Student: The target is the flagellar protein FliT from an unclassified Marinomonas, possibly just one domain of it: MEYHQALEDITLQINAAIEQSDIPLVLSLCQQGVKLVKDNEPAKPEDLDVLNAFQQSHTKAQLLVTKARDKLKGALSKSKHARKSIKQYKGISSNV

The starting binder is an antibody Fv, numbered sequentially along each chain: VH: QVQLQQSGPGLVKPSGTLSLTCAVSGASISSYFWNSWVRQSPGRGLEWIGGISLGGFTNYSPSLKSRVTMSVDQPKNQFSLHLTSVTAADTAVYYCARFNVAQAYWGQGTLVTVSS VL: DIQLTQSPSSLSVSVGDRVTITCRASQAIGEFLAWYQQKPGKAPKLLLYAADLLASGVPSRFSGSGSGTDFTLTISSLQPEDFATYYCQHFGGSYFFGGGTKVEIK

Computed backbone of the complex, before any changes:
């Protein structure tokens, strides 16, 4: 699949996953999209529209994940599994 | 810890080119942040100049777009600003910054004076 | 282009006062707004992100609210270290700043 189409497809999937609040899928798709962008640097003029769309969807994804992580931090002192969940989300926030 | 260290000349002649570089330590420049430049004229507010993101995508302030170029040097973990055709109105403190939705890192600032 | 209008442009206040600063966007920006504090001679410091989330190490006397076009930064009880200039910033591809609000000692 060509880069332009692949990035467009991932962007649509991110948007759908955001709409469903599917945090694990959002994280997975964002990682795939970031890798795709890194593997195809530098940006070419013909790809700027899909790159811009991906960056906008990625920013929305970061907000969703960040709000979810910060809500879980508020529960941190109450549960071991809440702490484990925060470590998982921290990895994505730092790396995406 | 992430640090941004600016370098470049603090004096530029009118009609010349302002060139600044920001060296990033403690994080890879290829992580997903906007590698940005912001300036502040004496006694004035903050003005976003533009940024360059992962993939080399640039977004520039409309008022400066015709004179601005930004670039990334991945091997050196640095990003740079070039502003052409400068006038006295471009005299300001220039900051590099790295932004995402939850974090901001700033350089130390460089006063650039445009004078004969 | 998103325009951010801050008000007031300056405040003269005393330690212990409740301070409210507003930022209005020219069109809806959801929660894509940050607040910064800047002291003379220093780079700005992130206070709040995503409209109402405290950045690391920021005291709980700072709070934010708003979504869409109207946003507020509140300092519940001003401390001596809070005299500074405050900026809102939109982030969503462009990172435009509001005009700033200078908070000065009365």
């Amino acid at each position: 699949m060509e880069y332009h189409q692949a990035l467009e497809d991932i962007t649509l999937q991110i948007n759908a996953a955001i709409e469903q609040s599917d945090i694990p899928l959002v994280l997975s798709l964002c990682q795939q999209g970031v890798k795709l962008v890194k593997d195809n640097e530098p940006a070419k003029p013909e790809d700027l529209d899909v790159l811009n769309a991906f960056q906008q969807s990625h920013t929305k994804a970061q907000l969703l994940v960040t709000k979810a992580r910060d809500k879980l931090k508020g529960a941190l002192s109450k549960s071991k599994h809440a702490r484990k969940s925060i470590k998982q989300y921290k990895g994505i926030s730092s790396n995406v | 810890q992430v640090q941004l260290q600016q370098s470049g000349p603090g004096l530029v002649k009118p009609s010349g080119t302002l060139s600044l570089t920001c060296a990033v330590s403690g994080a890879s420049i290829s992580s997903y942040f906007w590698n940005s430049w912001v300036r502040q004229s004496p006694g004035r507010g903050l003005e976003w100049i533009g940024g360059i993101s992962l993939g080399g995508f640039t977004n520039y302030s409309p008022s400066l777009k015709s004179r601005v170029t930004m670039s990334v040097d991945q091997p050196k973990n640095q990003f740079s600003l070039h502003l052409t055709s400068v006038t006295a109105a471009d005299t300001a403190v220039y900051y590099c910054a790295r932004f995402n939705v939850a974090q901001a890192y700033w350089g130390q600032g460089t006063l650039v004076t445009v004078s004969s | 282009d998103i325009q951010l209008t801050q008000s007031p442009s300056s405040l003269s206040v005393s330690v212990g006062d409740r301070v409210t600063i507003t930022c209005r966007a020219s069109q809806a920006i959801g929660e894509f707004l940050a607040w910064y504090q800047q002291k003379p001679g220093k780079a700005p410091k992130l206070l709040l992100y995503a409209a109402d989330l405290l950045a690391s190490g920021v005291p709980s006397r700072f709070s934010g609210s708003g979504s869409g076009t109207d946003f507020t930064l509140t300092i519940s009880s001003l401390q001596p270290e809070d005299f500074a200039t405050y900026y809102c910033q939109h982030f969503g591809g462009s990172y435009f700043f509001g005009g700033g609000t200078k908070v000065e000692i009365k």

Where do they meet?

Tutor: On a mostly helical face of FliT. VH covers the target's Val34 to Gln62, including a loop at Glu41 to Ala43, while VL covers Thr59 to Asp70. All structures and binding effects here are computed predictions, not measurements. I mark antibody residues VH or VL; unmarked residues belong to the target.

Student: What does VH Tyr32→Thr in CDR-H1 do?

Tutor: It is computed to be strongly favorable, and this candidate becomes the working design. The tyrosine lies against Gln55, His58 and Val96. Threonine keeps the last two and hydrogen-bonds to the Val96 backbone, although VH Ser53 loses its bond to Gln55. A small polar side chain may fit here more easily than a ring.

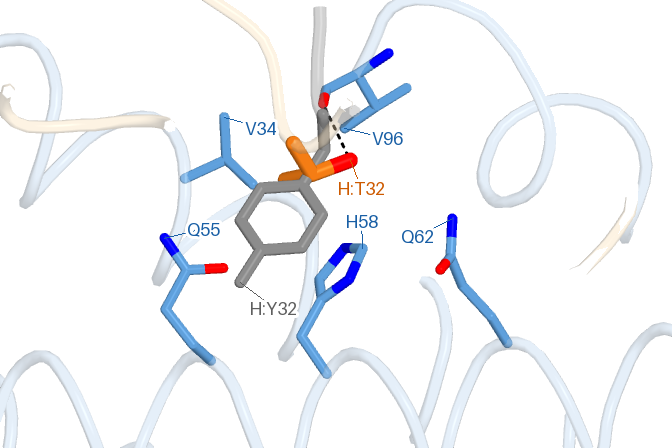
VH Tyr32→Thr near Gln55, His58 and Val96, with the old side chain gray, the new one orange and target residues blue. Dashes in these pictures mark polar contacts in a single prediction; the text counts only contacts that most of the models share.

Student: And VH Phe57→Arg in CDR-H2?

Tutor: The calculation strongly disfavors it. In the working design, the phenylalanine rests on Leu48, Leu51 and Asn52. With arginine, no reliable pose emerges, so I can't describe new contacts. A long, charged side chain plausibly suits those leucines poorly.

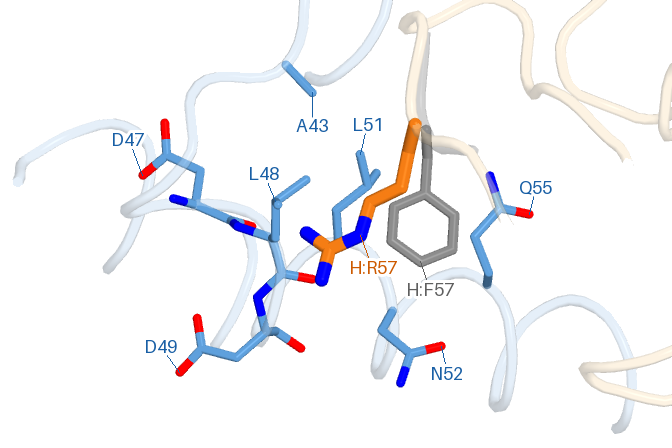
VH Phe57→Arg, laid onto the earlier design's pose, near Leu48, Leu51 and Asn52.

Student: What about VH Phe57→Trp?

Tutor: That is also computed to be strongly unfavorable. Tryptophan touches the same residues and adds a hydrogen bond to Asn52, so the contacts don't explain the result. Its larger ring may be hard to accommodate.

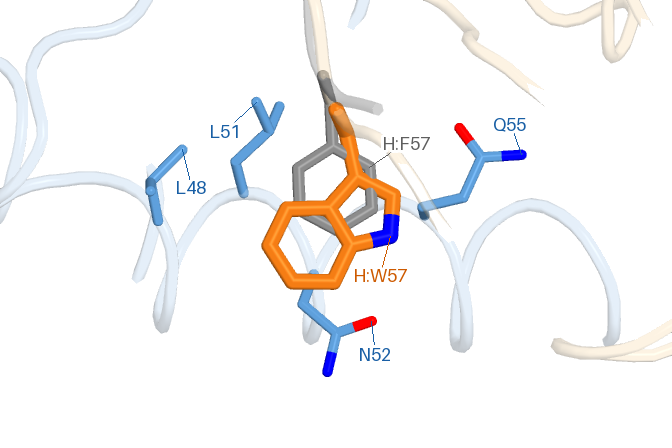
VH Phe57→Trp beside Leu48, Leu51, Asn52 and Gln55.

Student: How does VH Gly55→Phe, in the same loop, fare?

Tutor: It is heavily disfavored by the calculation. The glycine backbone hydrogen-bonds to Glu41 and to the backbone of Ala43. Phenylalanine gives up those bonds and lies against the target's Val37, Phe54 and Gln55. VH Trp34 and VL Ala50 gain contacts, but VH Leu54 leaves Val34 and Val37, and VH Ser30 loses Glu41. The ring seems to disrupt the close approach of the two loops.

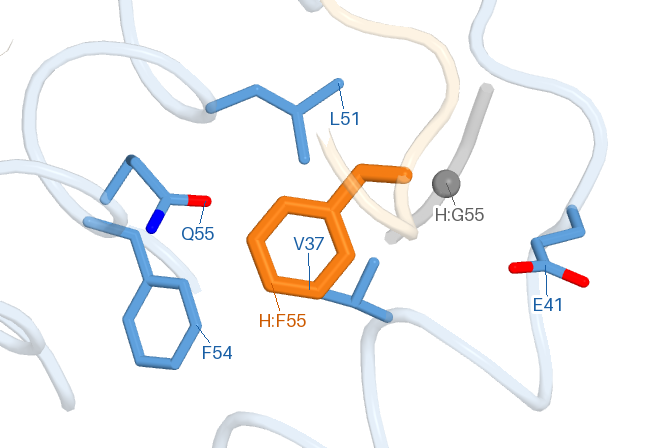
VH Gly55→Phe with the target's Val37, Glu41, Phe54 and Gln55.

Student: What happens with VH Phe57→Gln?

Tutor: It is computed to be about neutral, so the working design stays. Glutamine keeps only Leu51 from the ring's partners, while VH Thr32, VH Trp34 and VH Ser53 pick up contacts with Gln55. These changes may offset each other, and an aromatic ring appears dispensable here.

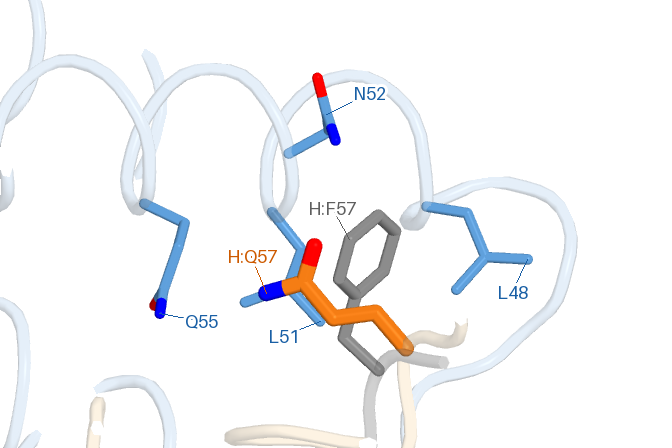
VH Phe57→Gln near Leu48, Leu51, Asn52 and Gln55.

Student: On the other chain, what about VL Phe32→Glu in CDR-L1?

Tutor: The calculation finds little difference, and the edit is not kept. Packing on Thr59, Lys60 and Leu63 gives way to a salt bridge with Lys60, and VL Glu31 now touches Leu63. Charge pairing apparently makes up for the lost nonpolar contact.

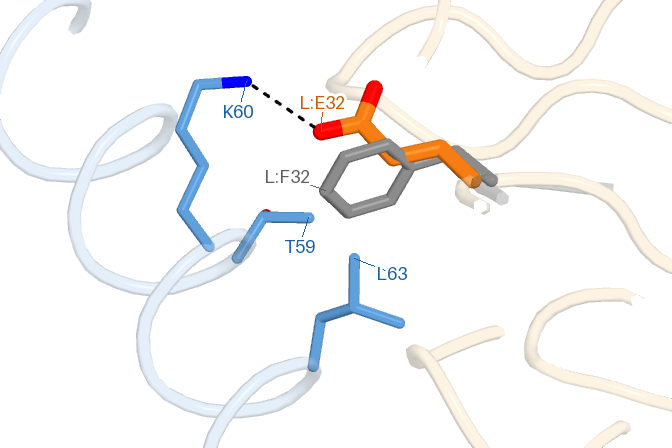
VL Phe32→Glu beside Thr59, Lys60 and Leu63.

Student: And VH Ala102→Glu in CDR-H3?

Tutor: This edit is computed to be favorable and joins VH Thr32 in the working design. Alanine only grazes Thr66. Glutamate rests against it, hydrogen-bonds to it and forms a salt bridge with Arg69. VH Asn100 and the VH Val101 backbone also engage Gln62, and VL Glu31 touches Leu63, though VH Phe57 loses Leu48. The acid probably helps by reaching polar partners that alanine cannot use.

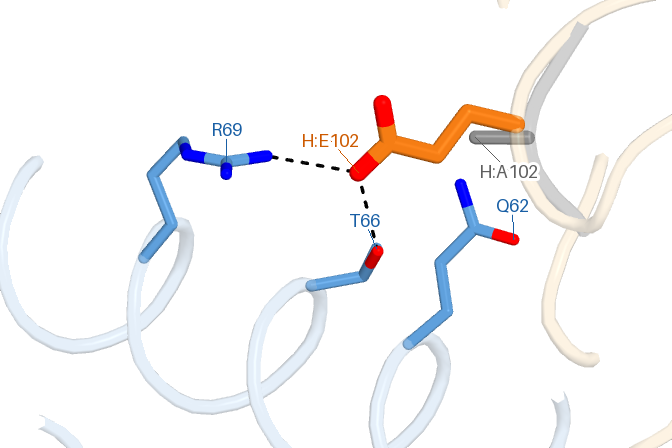
VH Ala102→Glu with Gln62, Thr66 and Arg69.

Student: Next door, what does VH Val101→Gln do?

Tutor: It is disfavored by the calculation. Valine sits against Gln62 and Leu63, its backbone bonded to Gln62. Glutamine still touches Gln62 and hydrogen-bonds to Thr66, but loses Leu63 and the backbone bond. VH Phe57 regains Leu48, while VH Asn100 and VL Glu31 let go of Gln62 and Leu63, respectively. The longer side chain may unsettle CDR-H3.

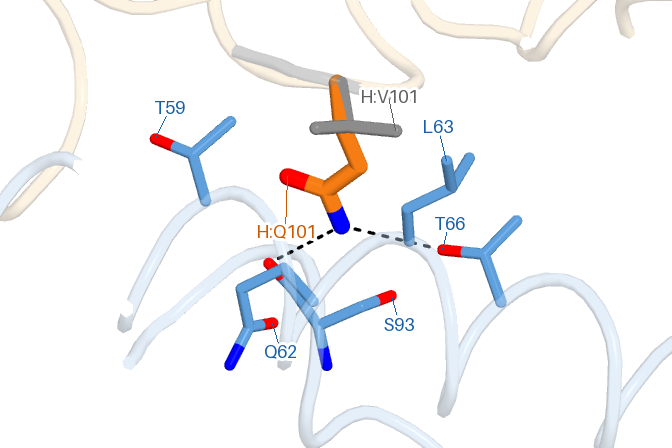
VH Val101→Gln near Thr59, Gln62, Leu63 and Thr66.

Student: How about VL Phe91→Trp in CDR-L3?

Tutor: That candidate is computed to be unfavorable. The phenylalanine has no consistent target contact, and tryptophan merely brushes Thr59. Meanwhile VH Asn100 loses Gln62, VH Val101 loses its backbone bond, and VL Glu31 leaves Leu63. The effect looks indirect, perhaps from crowding of neighboring loops.

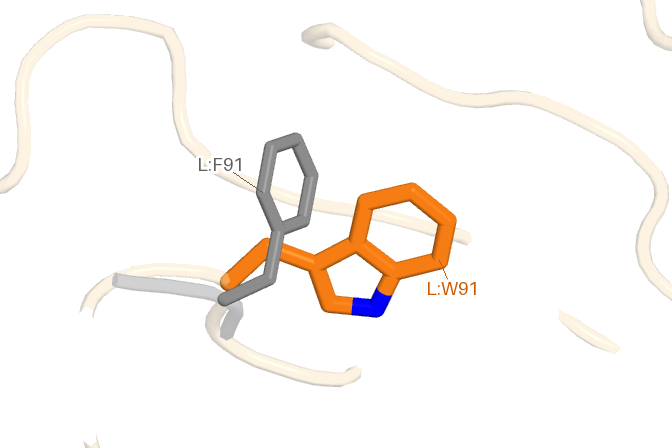
VL Phe91→Trp, with no target residue close enough to be drawn.

Student: What about VH Val101→Phe?

Tutor: The calculation disfavors it by a wide margin. The ring touches Gln62, Leu63 and Thr66, but the backbone bond to Gln62 disappears, as does the VH Asn100 contact there. VL Glu31 also stops packing on Lys67. As with glutamine, a side chain larger than valine seems to disturb the loop's seating.

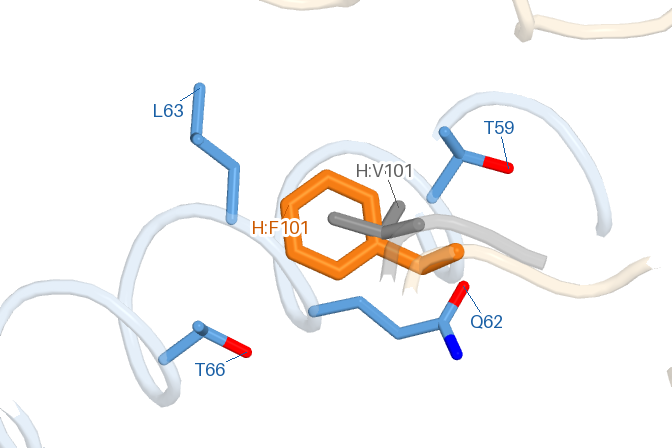
VH Val101→Phe among Thr59, Gln62, Leu63 and Thr66.

Student: And VH Phe57→Leu?

Tutor: It is favored by the calculation, and the working design takes it on. Phenylalanine at this stage touches Leu51 and Asn52; leucine keeps both and adds Gln55. Taken with arginine, tryptophan and glutamine, this suggests that the spot prefers moderate size, ideally with a nonpolar surface to meet Leu51.

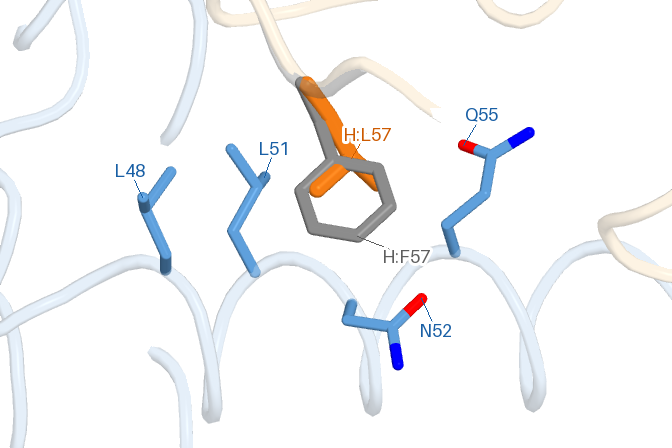
VH Phe57→Leu beside Leu48, Leu51, Asn52 and Gln55.

Student: What does VH Gly55→Ser do?

Tutor: It is computed to be very unfavorable. Serine hydrogen-bonds to Glu41 and touches both it and Ala43, but glycine's backbone bonds are gone. VH Ser30 loses its backbone bond to Lys38, and VH Leu54 leaves Val34 and Lys38. Even a small side chain may be too much, or the turn may need a backbone shape that glycine adopts most easily.

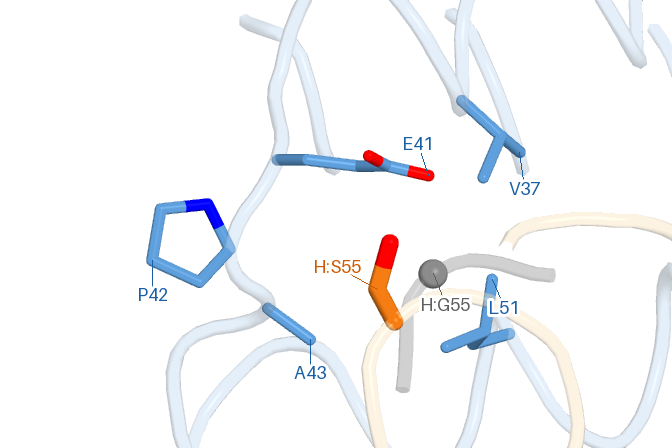
VH Gly55→Ser with Val37, Glu41, Pro42 and Ala43.

Student: And VL Gly92→Ser in CDR-L3?

Tutor: That is computed to be essentially neutral and is not carried forward. Neither residue makes lasting contact with the target, which may be why the change matters little.

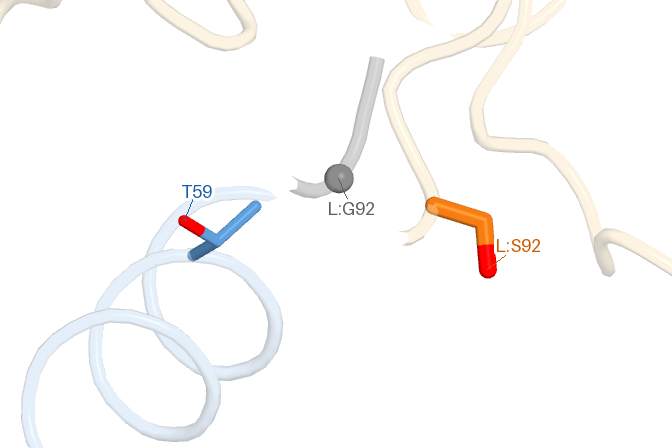
VL Gly92→Ser with Thr59.

Student: How does VH Asn100→Gln in CDR-H3 come out?

Tutor: The calculation strongly disfavors it. Asparagine rests on Gln62, whereas glutamine finds no stable partner on the target. VH Val101 also loses Thr59, Leu63 and its backbone bond to Gln62. Both side chains end in an amide, so the extra methylene presumably upsets the loop's fit.

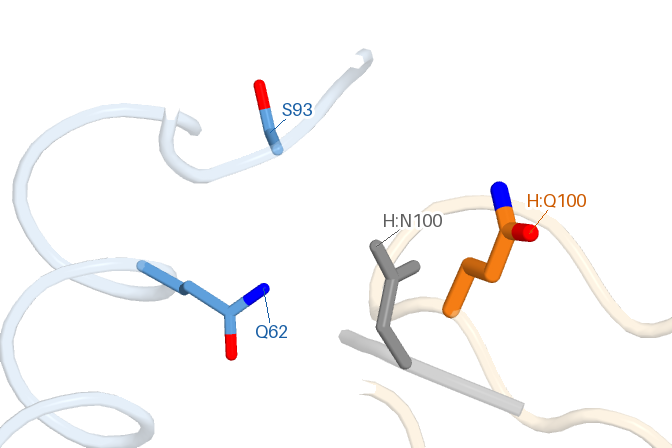
VH Asn100→Gln with Gln62 and Ser93.

Student: What about VL Asp52→Val in CDR-L2?

Tutor: This candidate is computed to be unfavorable. Aspartate forms a salt bridge with Lys67, while uncharged valine holds no regular target contact. Backbone bonds from VL Ala50 to Lys67 and from VH Val101 to Gln62 go too. The charge pair likely helps hold this edge of the interface.

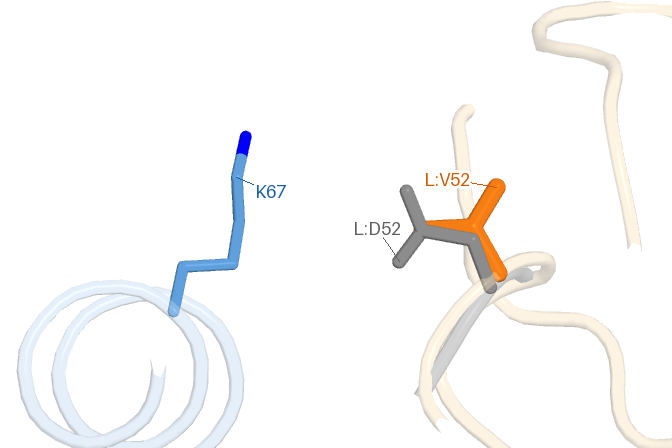
VL Asp52→Val with Lys67.

Student: And VH Leu54→Val in CDR-H2?

Tutor: The calculation sees about the same result, so leucine stays. It spans Val34, Val37 and Lys38, while the shorter valine reaches only Val37. That nonpolar contact may be enough.

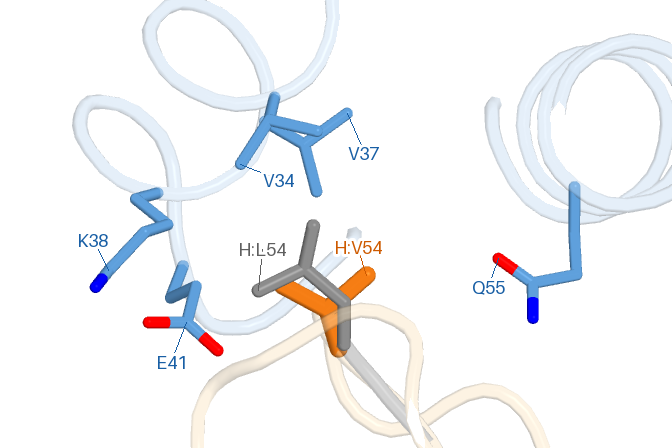
VH Leu54→Val near Val34, Val37 and Lys38.

Student: What does VH Gly55→Phe do in the present working design?

Tutor: It is disfavored here too, though less severely than before. The backbone bonds to Glu41 and Ala43 are traded for contact with Val37. VH Leu54 loses Val34, the framework residue VH Gln74 loses its bond to Glu41, and VH Val101 loses its bond to Gln62. Again, a side chain here appears incompatible with the close loop pairing.

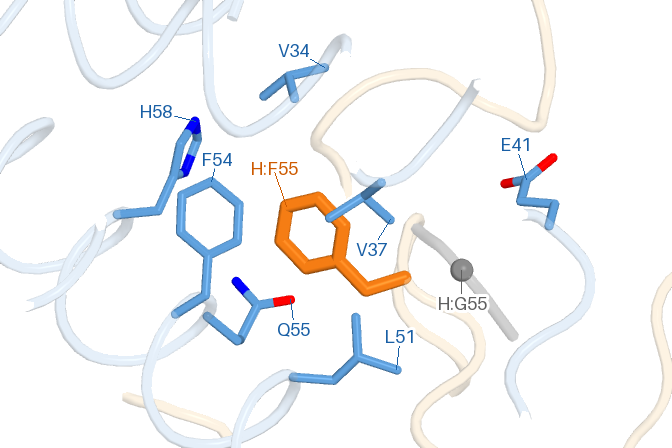
VH Gly55→Phe in the later design, with the target's Val34, Val37, Glu41 and Phe54.

Student: Which design is best overall?

Tutor: The one combining VH Tyr32→Thr, VH Ala102→Glu and VH Phe57→Leu, with VL unchanged. It is computed to be far more favorable than the start, and its interface is predicted with confidence.

Its sequence is: VH: QVQLQQSGPGLVKPSGTLSLTCAVSGASISSTFWNSWVRQSPGRGLEWIGGISLGGLTNYSPSLKSRVTMSVDQPKNQFSLHLTSVTAADTAVYYCARFNVEQAYWGQGTLVTVSS VL: DIQLTQSPSSLSVSVGDRVTITCRASQAIGEFLAWYQQKPGKAPKLLLYAADLLASGVPSRFSGSGSGTDFTLTISSLQPEDFATYYCQHFGGSYFFGGGTKVEIK

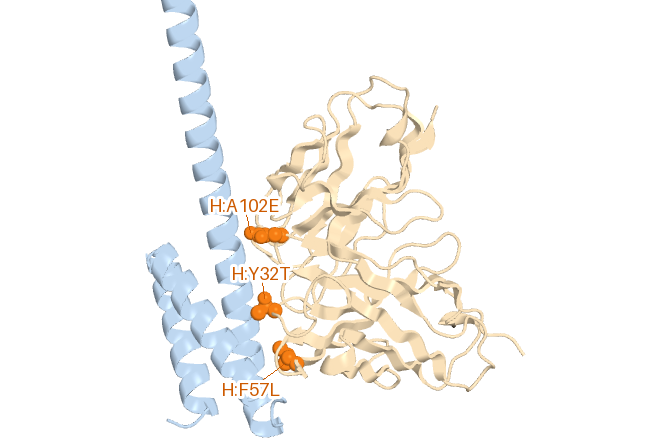
The whole final complex, with the target pale blue, the binder pale orange and side chains that differ from the start as orange spheres.

Student: So what does this target want from a binder?

Tutor: The predictions favor glycine at VH 55, bonding through its backbone to Glu41 and Ala43, beside a leucine or valine at VH 54 on Val37. They favor modest side chains around the target's Gln55: threonine at VH 32, which in the final model bonds to it through the backbone and touches His58, and leucine at VH 57, which also covers Leu51 and Asn52.

At Gln62 they favor compact VH Asn100 and VH Val101, with the latter's backbone bond intact. Farther along, acids suit the target's basic residues, with VH Glu102 meeting Arg69 and VL Asp52 meeting Lys67 alongside VL Glu31. VL 32 accepts either phenylalanine or glutamate near Lys60.

The predictions argue against a side chain at VH 55, arginine or tryptophan at VH 57, larger residues at VH 100, VH 101 or VL 91, and removing the acid at VL 52. An added contact is seldom favored here when it costs the backbone hydrogen bonds that seat the loops.